The binder covered a stretch of β-strands and adjoining loops on a META domain-containing protein from a Microthrixaceae bacterium, a surface where methionine, tyrosine and valine side chains lay among several acidic ones. The binder itself was a helical miniprotein of 74 residues. All structures and effects on binding described here were computed, and none was measured.

Target sequence: MQSDPLDATRWALEYLTLDGVSHMVSGRRVPEIAFLDGRVSADDGVNFAEGTYELEKDSFSASVSSTTSLSYPQEALPEHDLFEHLSSAHAAVLHGDFLHLRFGEGDNELVYHYEEEGAPA

Starting binder: SLTKAETEFLLAVIRALQELSAAGLMTQEQALEILLAVAREENIDVSDEHLEGVVDYQFRPFRRRLRRERRRRQ

Folding the sequences together gives this model.
């Protein structure tokens, strides 16, 4: 019936909020997320994960599993728990060029900025 | 720690500085100096090292140039 506004889109992580505290992404590798035909693929700057997602209005759910097992650097970055946060997401709000994925309980969100299809070569 | 409002403010400033830098009106180092001064003036609790990393992330030429060119076509 209604088209999925996430389908065939790709986004880059801008910042995330954990219990009301915001963390701007500052790593050299861009954590990205992409949606296609009910499938989601994501990376946290180190590892990659794939799975499925569903969106009905603002109600969002995803189930992802890592497809790589690269070692994380010694310094912890907030995005290193991204796949757990994504799998606990329950709402998706689109505002301008931004996608907000709200997760868990309290003030938690992943905030992504839209990327045009095919931007990375 | 940063509030959401402080984060959105800093990212808006960074985007404006990136556009000036991409237009050749300032260097990335000058943009970082301005950003650090803005954060200090606004009493925003974020380290200089963290902001440098954010600027490096936001100023990557491929991503920002493509977005800027799309906007200019409007």
């Amino acid at each position: 019936m209604q088209s999925d506004p996430l389908d065939a889109t790709r986004w880059a992580l801008e910042y995330l909020t954990l219990d009301g505290v915001s963390h701007m992404v500052s790593g050299r590798r861009v954590p990205e997320i992409a949606f296609l035909d009910g499938r989601v693929s994501a990376d946290d700057g180190v590892n990659f994960a794939e799975g499925t997602y569903e969106l009905e209005k603002d109600s969002f759910s995803a189930s992802v599993s890592s497809t790589t097992s690269l070692s994380y650097p010694q310094e912890a970055l907030p995005e290193h728990d991204l796949f757990e946060h994504l799998s606990s997401a329950h709402a998706a709000v689109l505002h301008g060029d931004f996608l907000h994925l709200r997760f868990g309980e309290g003030d938690n969100e992943l905030v992504y900025h839209y990327e045009e299809e095919g931007a990375p070569a | 720690s940063l509030t959401k409002a402080e984060t959105e403010f800093l990212l808006a400033v960074i985007r404006a500085l990136q556009e000036l830098s991409a237009a050749g009106l300032m260097t990335q180092e000058q943009a970082l100096e301005i950003l650090l001064a803005v954060a200090r003036e606004e009493n925003i609790d974020v380290s200089d090292e963290h902001l440098e990393g954010v600027v490096d992330y936001q100023f990557r030429p491929f991503r920002r140039r493509l977005r800027r060119e799309r906007r200019r076509r409007q």

In the starting model, the binder's first helix lay across the target's Tyr15, Ser22 and Met24, while its third helix ran from Met24 toward Val25, Val30 and Glu14. Each design was a single edit to the parent, meaning the best binder up to that point.

The first edit was Val54Ile, in the third helix, where the valine packed against the target's Met24. The predicted interaction with the target suffered, and the starting binder remained the parent. The variant could not be placed on the target with confidence, so the cause was uncertain, but there may have been no room for an extra carbon.

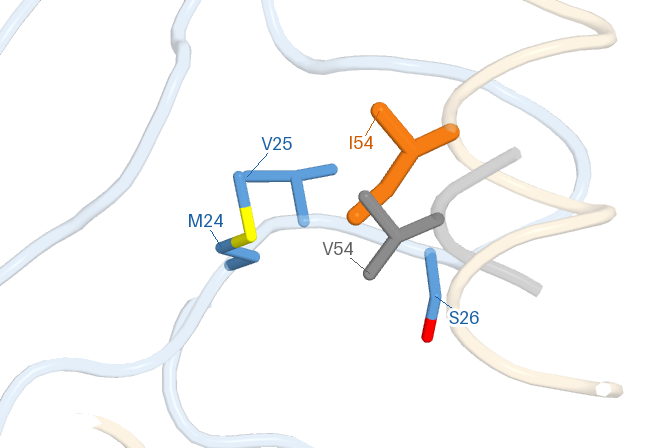
Val54Ile beside the target's Met24, Val25 and Ser26, with the old side chain in gray, the new one in orange and target residues in blue. Throughout, dashed lines are the polar contacts of just the one model drawn; the text follows the consensus of the predictions, so the two can differ.

Phe62Met replaced a third-helix ring that only grazed Ala119 and Pro120 near the target's C-terminus. For predicted binding the edit was inconsequential, and it was not kept. The methionine made no consistent contact with the target, which suggested that the position had little to contribute.

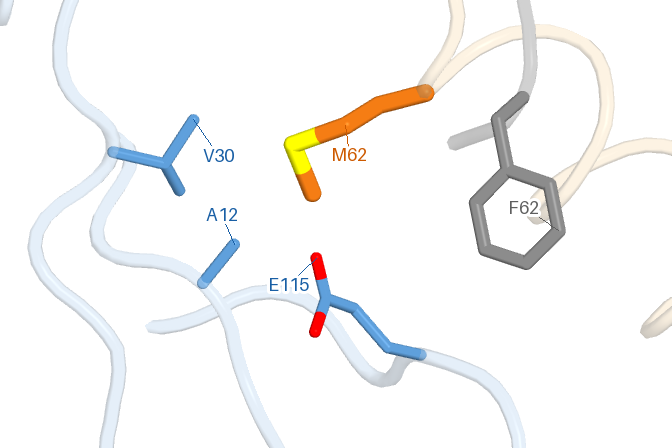
Phe62Met with the target's Ala12, Val30 and Glu115, the old binder superposed on the new pose.

Arg63Tyr, one residue along, changed an arginine that formed a salt bridge with the target's Glu14. In the computed comparison the advantage went to the parent, which stayed. No reliable pose emerged. A neutral, bulky ring was presumably a poor substitute for a flexible cation next to an acidic surface.

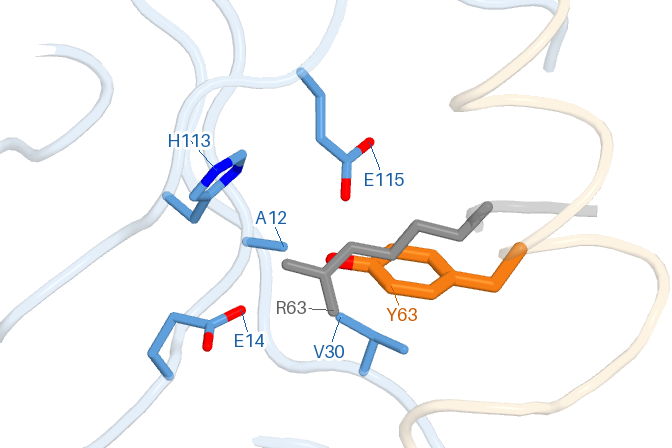
Arg63Tyr among the target's Ala12, Glu14, Val30, His113 and Glu115.

Lys4Arg was in the first helix, where the lysine paired with the target's Glu109. Predicted affinity rose, and this design became the parent. The pose shifted, and the arginine formed salt bridges with both Asp107 and Glu109 of the target while also packing against Glu109. A guanidinium group spreads its charge and hydrogen-bond donors more widely than a lysine amine does, which probably let it serve two carboxylates at once.

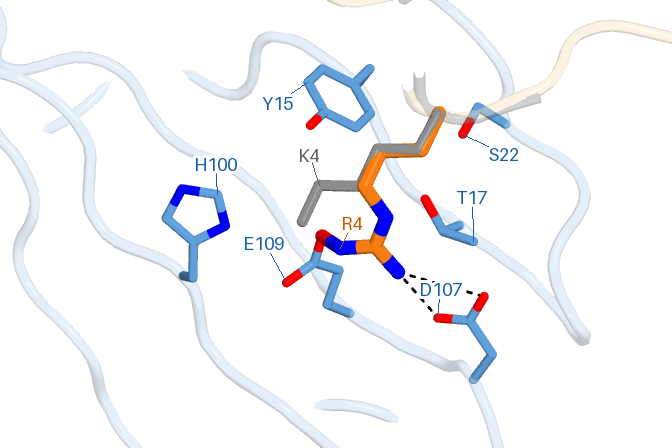
Lys4Arg with the target's Tyr15, Thr17, Ser22, His100, Asp107 and Glu109.

Val54Leu returned to the valine resting on the target's Met24. In the model it seemed to diminish affinity sharply, and the valine was retained. The complex had no dependable pose. Leucine and isoleucine are both hydrophobic and both one carbon larger than valine, so size was the likelier problem for each.

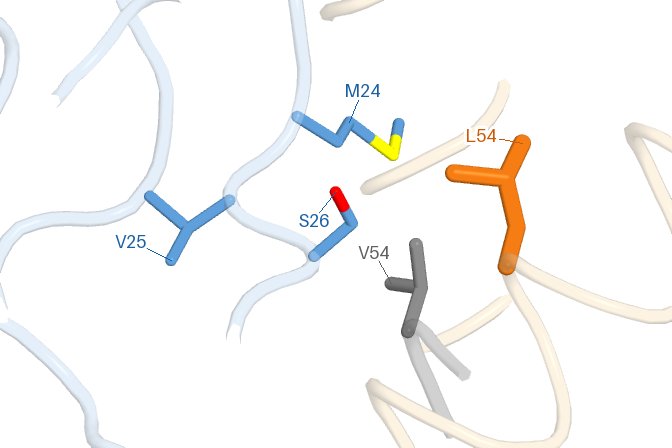
Val54Leu next to the target's Met24, Val25 and Ser26.

Arg4Leu replaced the arginine that bridged the target's Asp107 and Glu109. The model suggested that this severely hindered recognition of the target, so the parent stood. The variant's placement was uncertain, but leucine cannot form either salt bridge. Taken with the lysine result, this argued that the acidic pair wanted a positive charge, preferably an arginine.

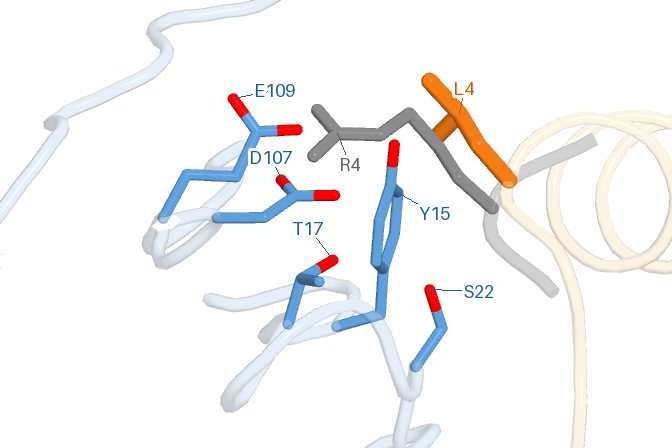
Arg4Leu with the target's Tyr15, Thr17, Ser22, Asp107 and Glu109.

Thr7Val altered a first-helix residue that sat against the target's Tyr15, Ser22 and Met24. The modelled interaction benefited, and the edit was carried forward alongside Lys4Arg. Valine touched the same three residues. The binder's Arg4 no longer packed on the target's Glu109, but it gained packing on Tyr15 and a backbone hydrogen bond to Ser22. Valine has almost the shape of threonine, with a methyl in place of the hydroxyl, so it probably kept the fit while better suiting a largely nonpolar site.

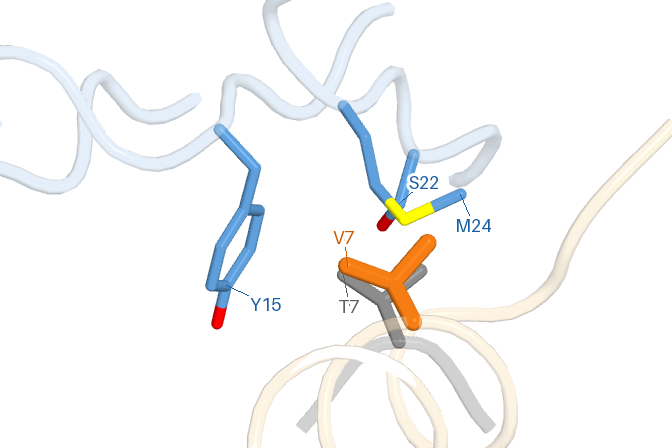
Thr7Val against the target's Tyr15, Ser22 and Met24.

Leu10Trp came one helical turn later, at another residue packed on the target's Met24. It was very harmful to predicted binding and was dropped. No convincing pose was found. The indole was probably too large for a spot where the binder's Val7, Leu11 and Val54 already gathered around the same methionine.

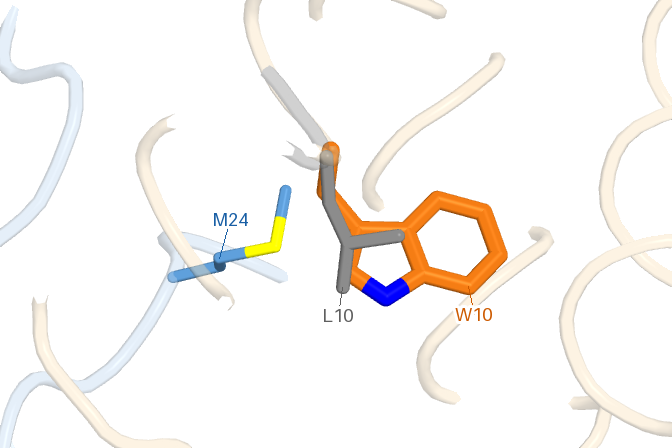
Leu10Trp beside the target's Met24.

Leu2Tyr lay in the binder's N-terminal loop, where the leucine made a backbone-to-backbone hydrogen bond with the target's Ser22. The prediction favored the parent by a wide margin, and the leucine stayed. The variant did not settle into a trustworthy pose. Tyrosine could in principle make the same backbone bond, so the parent's contacts offered no explanation.

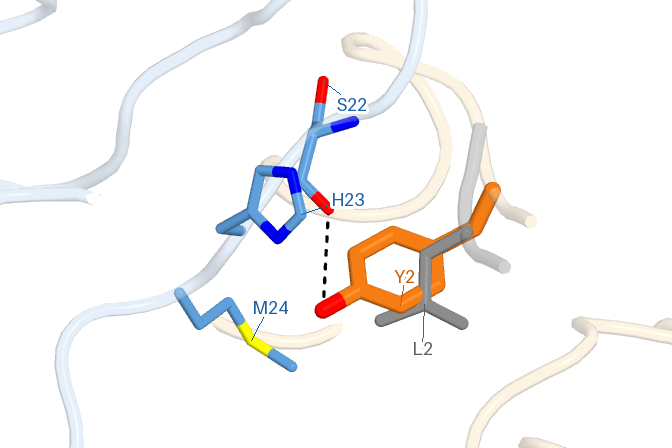
Leu2Tyr near the target's Ser22, His23 and Met24.

Arg63Lys changed an arginine that, in the current parent, no longer bridged to the target's Glu14 and only brushed Glu115. Predicted affinity stayed level, and the parent was unchanged. The lysine did form a salt bridge with Glu14, evidently without net gain. Considering the earlier tyrosine, the position seemed content with either flexible cation and less so with an aromatic ring.

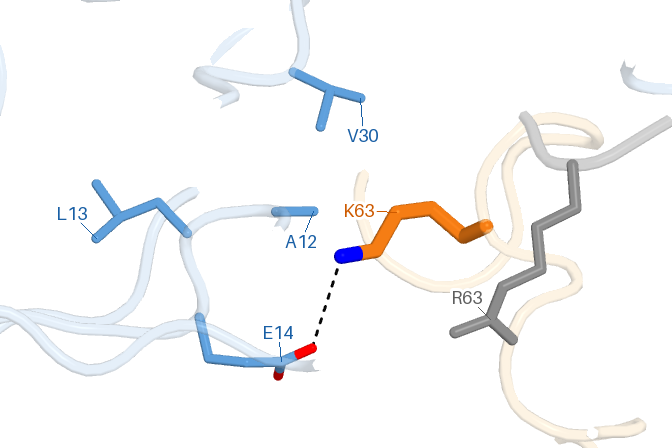
Arg63Lys with the target's Ala12, Leu13, Glu14 and Val30, the old binder superposed on the new pose.

Gln58His involved a third-helix glutamine that had hydrogen-bonded to the target's Glu14 at the start but made only marginal contact with it in this parent. It seemed to diminish the computed affinity and was set aside. The histidine touched Glu14 just as lightly, the pose moved, and the binder's Leu11 lost its packing against that glutamate. The stiffer ring may have disturbed how the helices sat while adding nothing of its own.

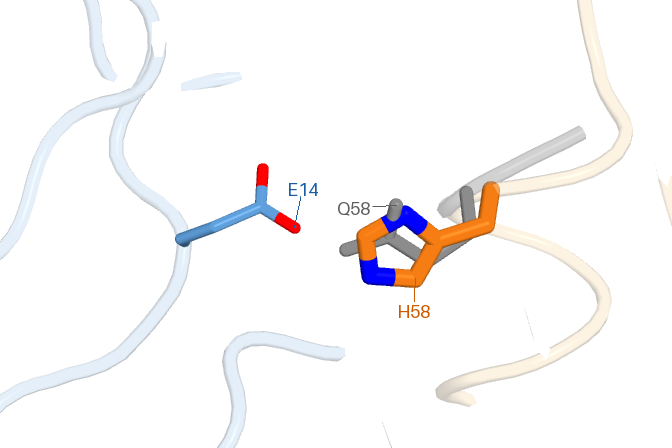
Gln58His beside the target's Glu14.

Leu2Lys revisited the loop residue whose backbone bonded to the target's Ser22. The model suggested that it hindered recognition, and it was not adopted. The lysine kept the backbone bond and packed on the target's Met24. In the shifted pose, the binder's His50 also hydrogen-bonded to the Met24 backbone, and Gln58 to the target's Glu14. These additions did not account for the result, a reminder that more contacts need not mean a better design.

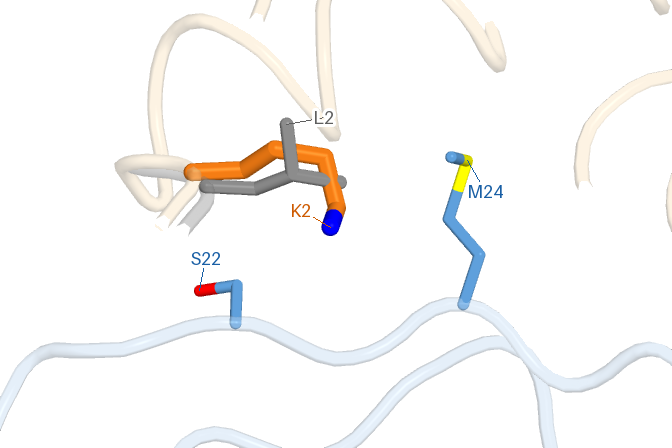
Leu2Lys with the target's Ser22 and Met24.

Val7Met lengthened the side chain lodged against the target's Tyr15, Ser22 and Met24. The predicted interaction suffered badly, and the valine was kept. There was no reliable pose to inspect. Since threonine and valine both fitted here, the site apparently needed a short, β-branched residue, and hydrophobicity alone was not enough.

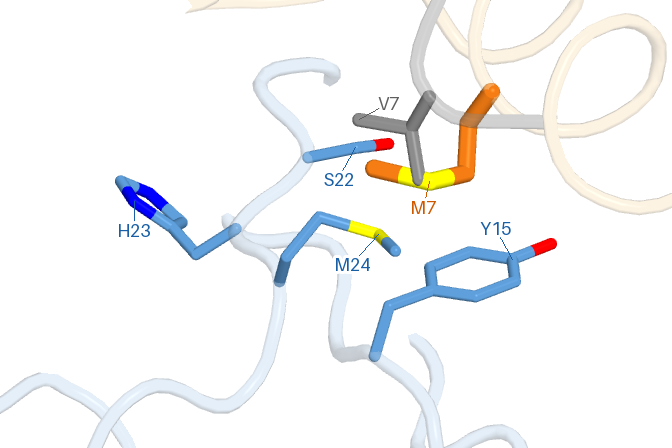
Val7Met with the target's Tyr15, Ser22, His23 and Met24.

Val54Ile was then made on the parent carrying Lys4Arg + Thr7Val, in which Val54 still packed on the target's Met24. It was strongly harmful to predicted binding, and the parent was retained. Once more the complex could not be modelled with confidence. The changes in the first helix had apparently made no room for a larger residue here.

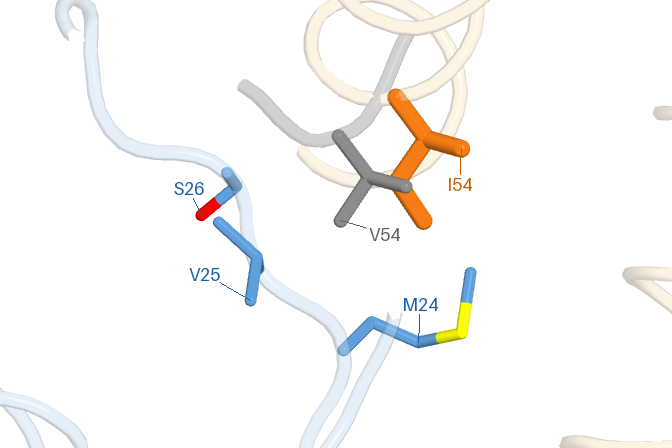
Val54Ile beside the target's Met24, Val25 and Ser26.

Leu2Phe put a nonpolar ring on the residue that paired its backbone with the target's Ser22. The computed advantage lay heavily with the parent, which stayed in place. As with tyrosine, no credible pose resulted, so the tyrosine's hydroxyl was unlikely to have been the whole problem.

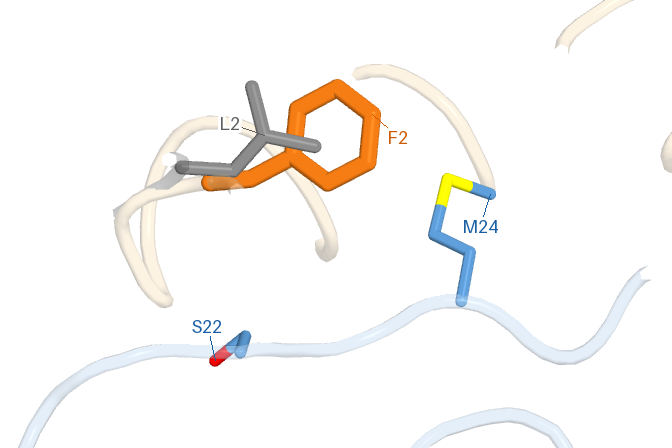
Leu2Phe near the target's Ser22 and Met24.

Leu2Gln introduced a neutral, polar side chain at the same backbone contact with the target's Ser22. Predicted affinity fell steeply, and the edit was discarded. The glutamine preserved that bond, but the binder's Arg4 lost its own backbone bond to Ser22, and Leu11 no longer packed on the target's Glu14. Aromatic, charged and polar replacements had all fared worse than leucine. Perhaps it helped to position the binder's N-terminus, though the contacts did not establish this.

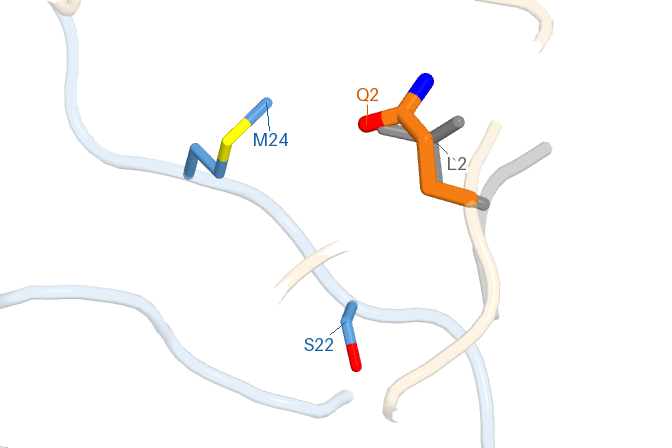
Leu2Gln near the target's Ser22 and Met24.

Pro61Leu changed a proline within the third helix that had no steady contact with the target. In the model it seemed to enhance affinity greatly, and this design became the parent. The leucine packed on the target's Ala12 and Val30 and the pose shifted. The binder's Gln58 regained its hydrogen bond to the target's Glu14, while Arg64 formed salt bridges with the target's Glu32 and Glu115. Leucine probably helped both by covering a nonpolar patch and by restoring the backbone NH that proline lacks, letting the helix lie more regularly along the target. This one edit could not separate the two effects.

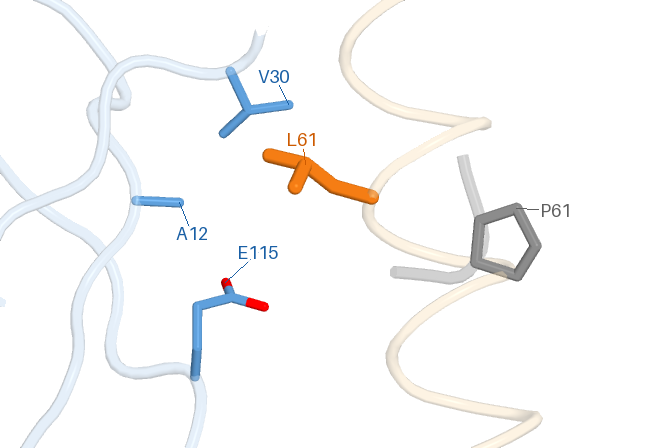
Pro61Leu with the target's Ala12, Val30 and Glu115, the old binder superposed on the new pose.

Arg68Ala truncated a residue farther along that helix. The arginine formed salt bridges with the target's Glu115 and Glu116, hydrogen-bonded to the Glu115 backbone and packed on Glu116, while lying close to the like charge of the target's Arg10. The model suggested that the edit did not affect recognition, and the arginine was retained. The alanine packed on the target's Ala119, and the binder's Arg64 gained packing and a hydrogen bond to the backbone of the target's Pro120, while Gln58 lost its bond to Glu14. Exposed salt bridges often contribute little, and the new contacts and relief from repulsion may have offset their loss.

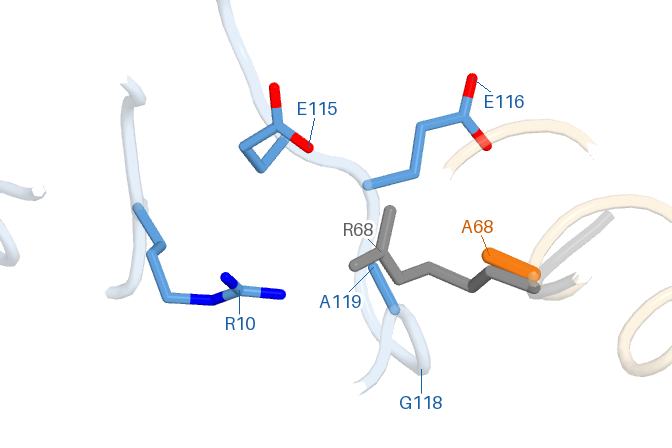
Arg68Ala with the target's Arg10, Glu115, Glu116, Gly118 and Ala119.

The best design overall was Lys4Arg + Thr7Val + Pro61Leu. It had a confidently modelled interface and was predicted to bind far better than the starting binder.

Final binder: SLTRAEVEFLLAVIRALQELSAAGLMTQEQALEILLAVAREENIDVSDEHLEGVVDYQFRLFRRRLRRERRRRQ

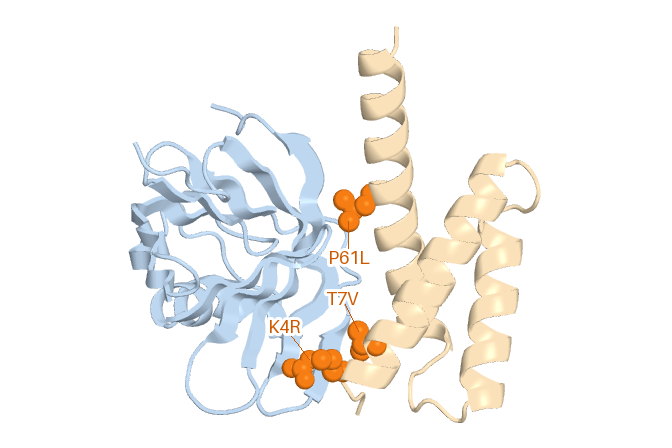
The whole final complex, with the target in pale blue, the binder in pale orange and the side chains that differ from the start as orange spheres.

The predictions favored closely fitted aliphatic side chains over the target's nonpolar patches. Around the target's Met24, that meant valine at binder positions 7 and 54 and leucine at 10. Over the target's Ala12 and Val30, it meant leucine rather than proline at 61. Leucine was also preferred at 2, where the backbone paired with the target's Ser22. The binder's Glu8, Leu11, Arg15 and Tyr57 extended the interface across the target's Glu14, Tyr15, Val25 and Val30, although none was tested by an edit.

At the acidic edges, the predictions favored arginine at binder position 4, facing the target's Asp107 and Glu109, and glutamine over histidine at 58, beside Glu14. The binder's Arg64, Arg65 and Arg68 met the target's Glu32, Glu115 and Glu116, but Arg68 appeared dispensable, just as 62 accepted methionine and 63 accepted lysine. The changes to avoid, by these predictions, were added bulk around the target's Met24, loss of the charge at position 4, an aromatic ring at 63, and aromatic or polar replacements for the binder's Leu2.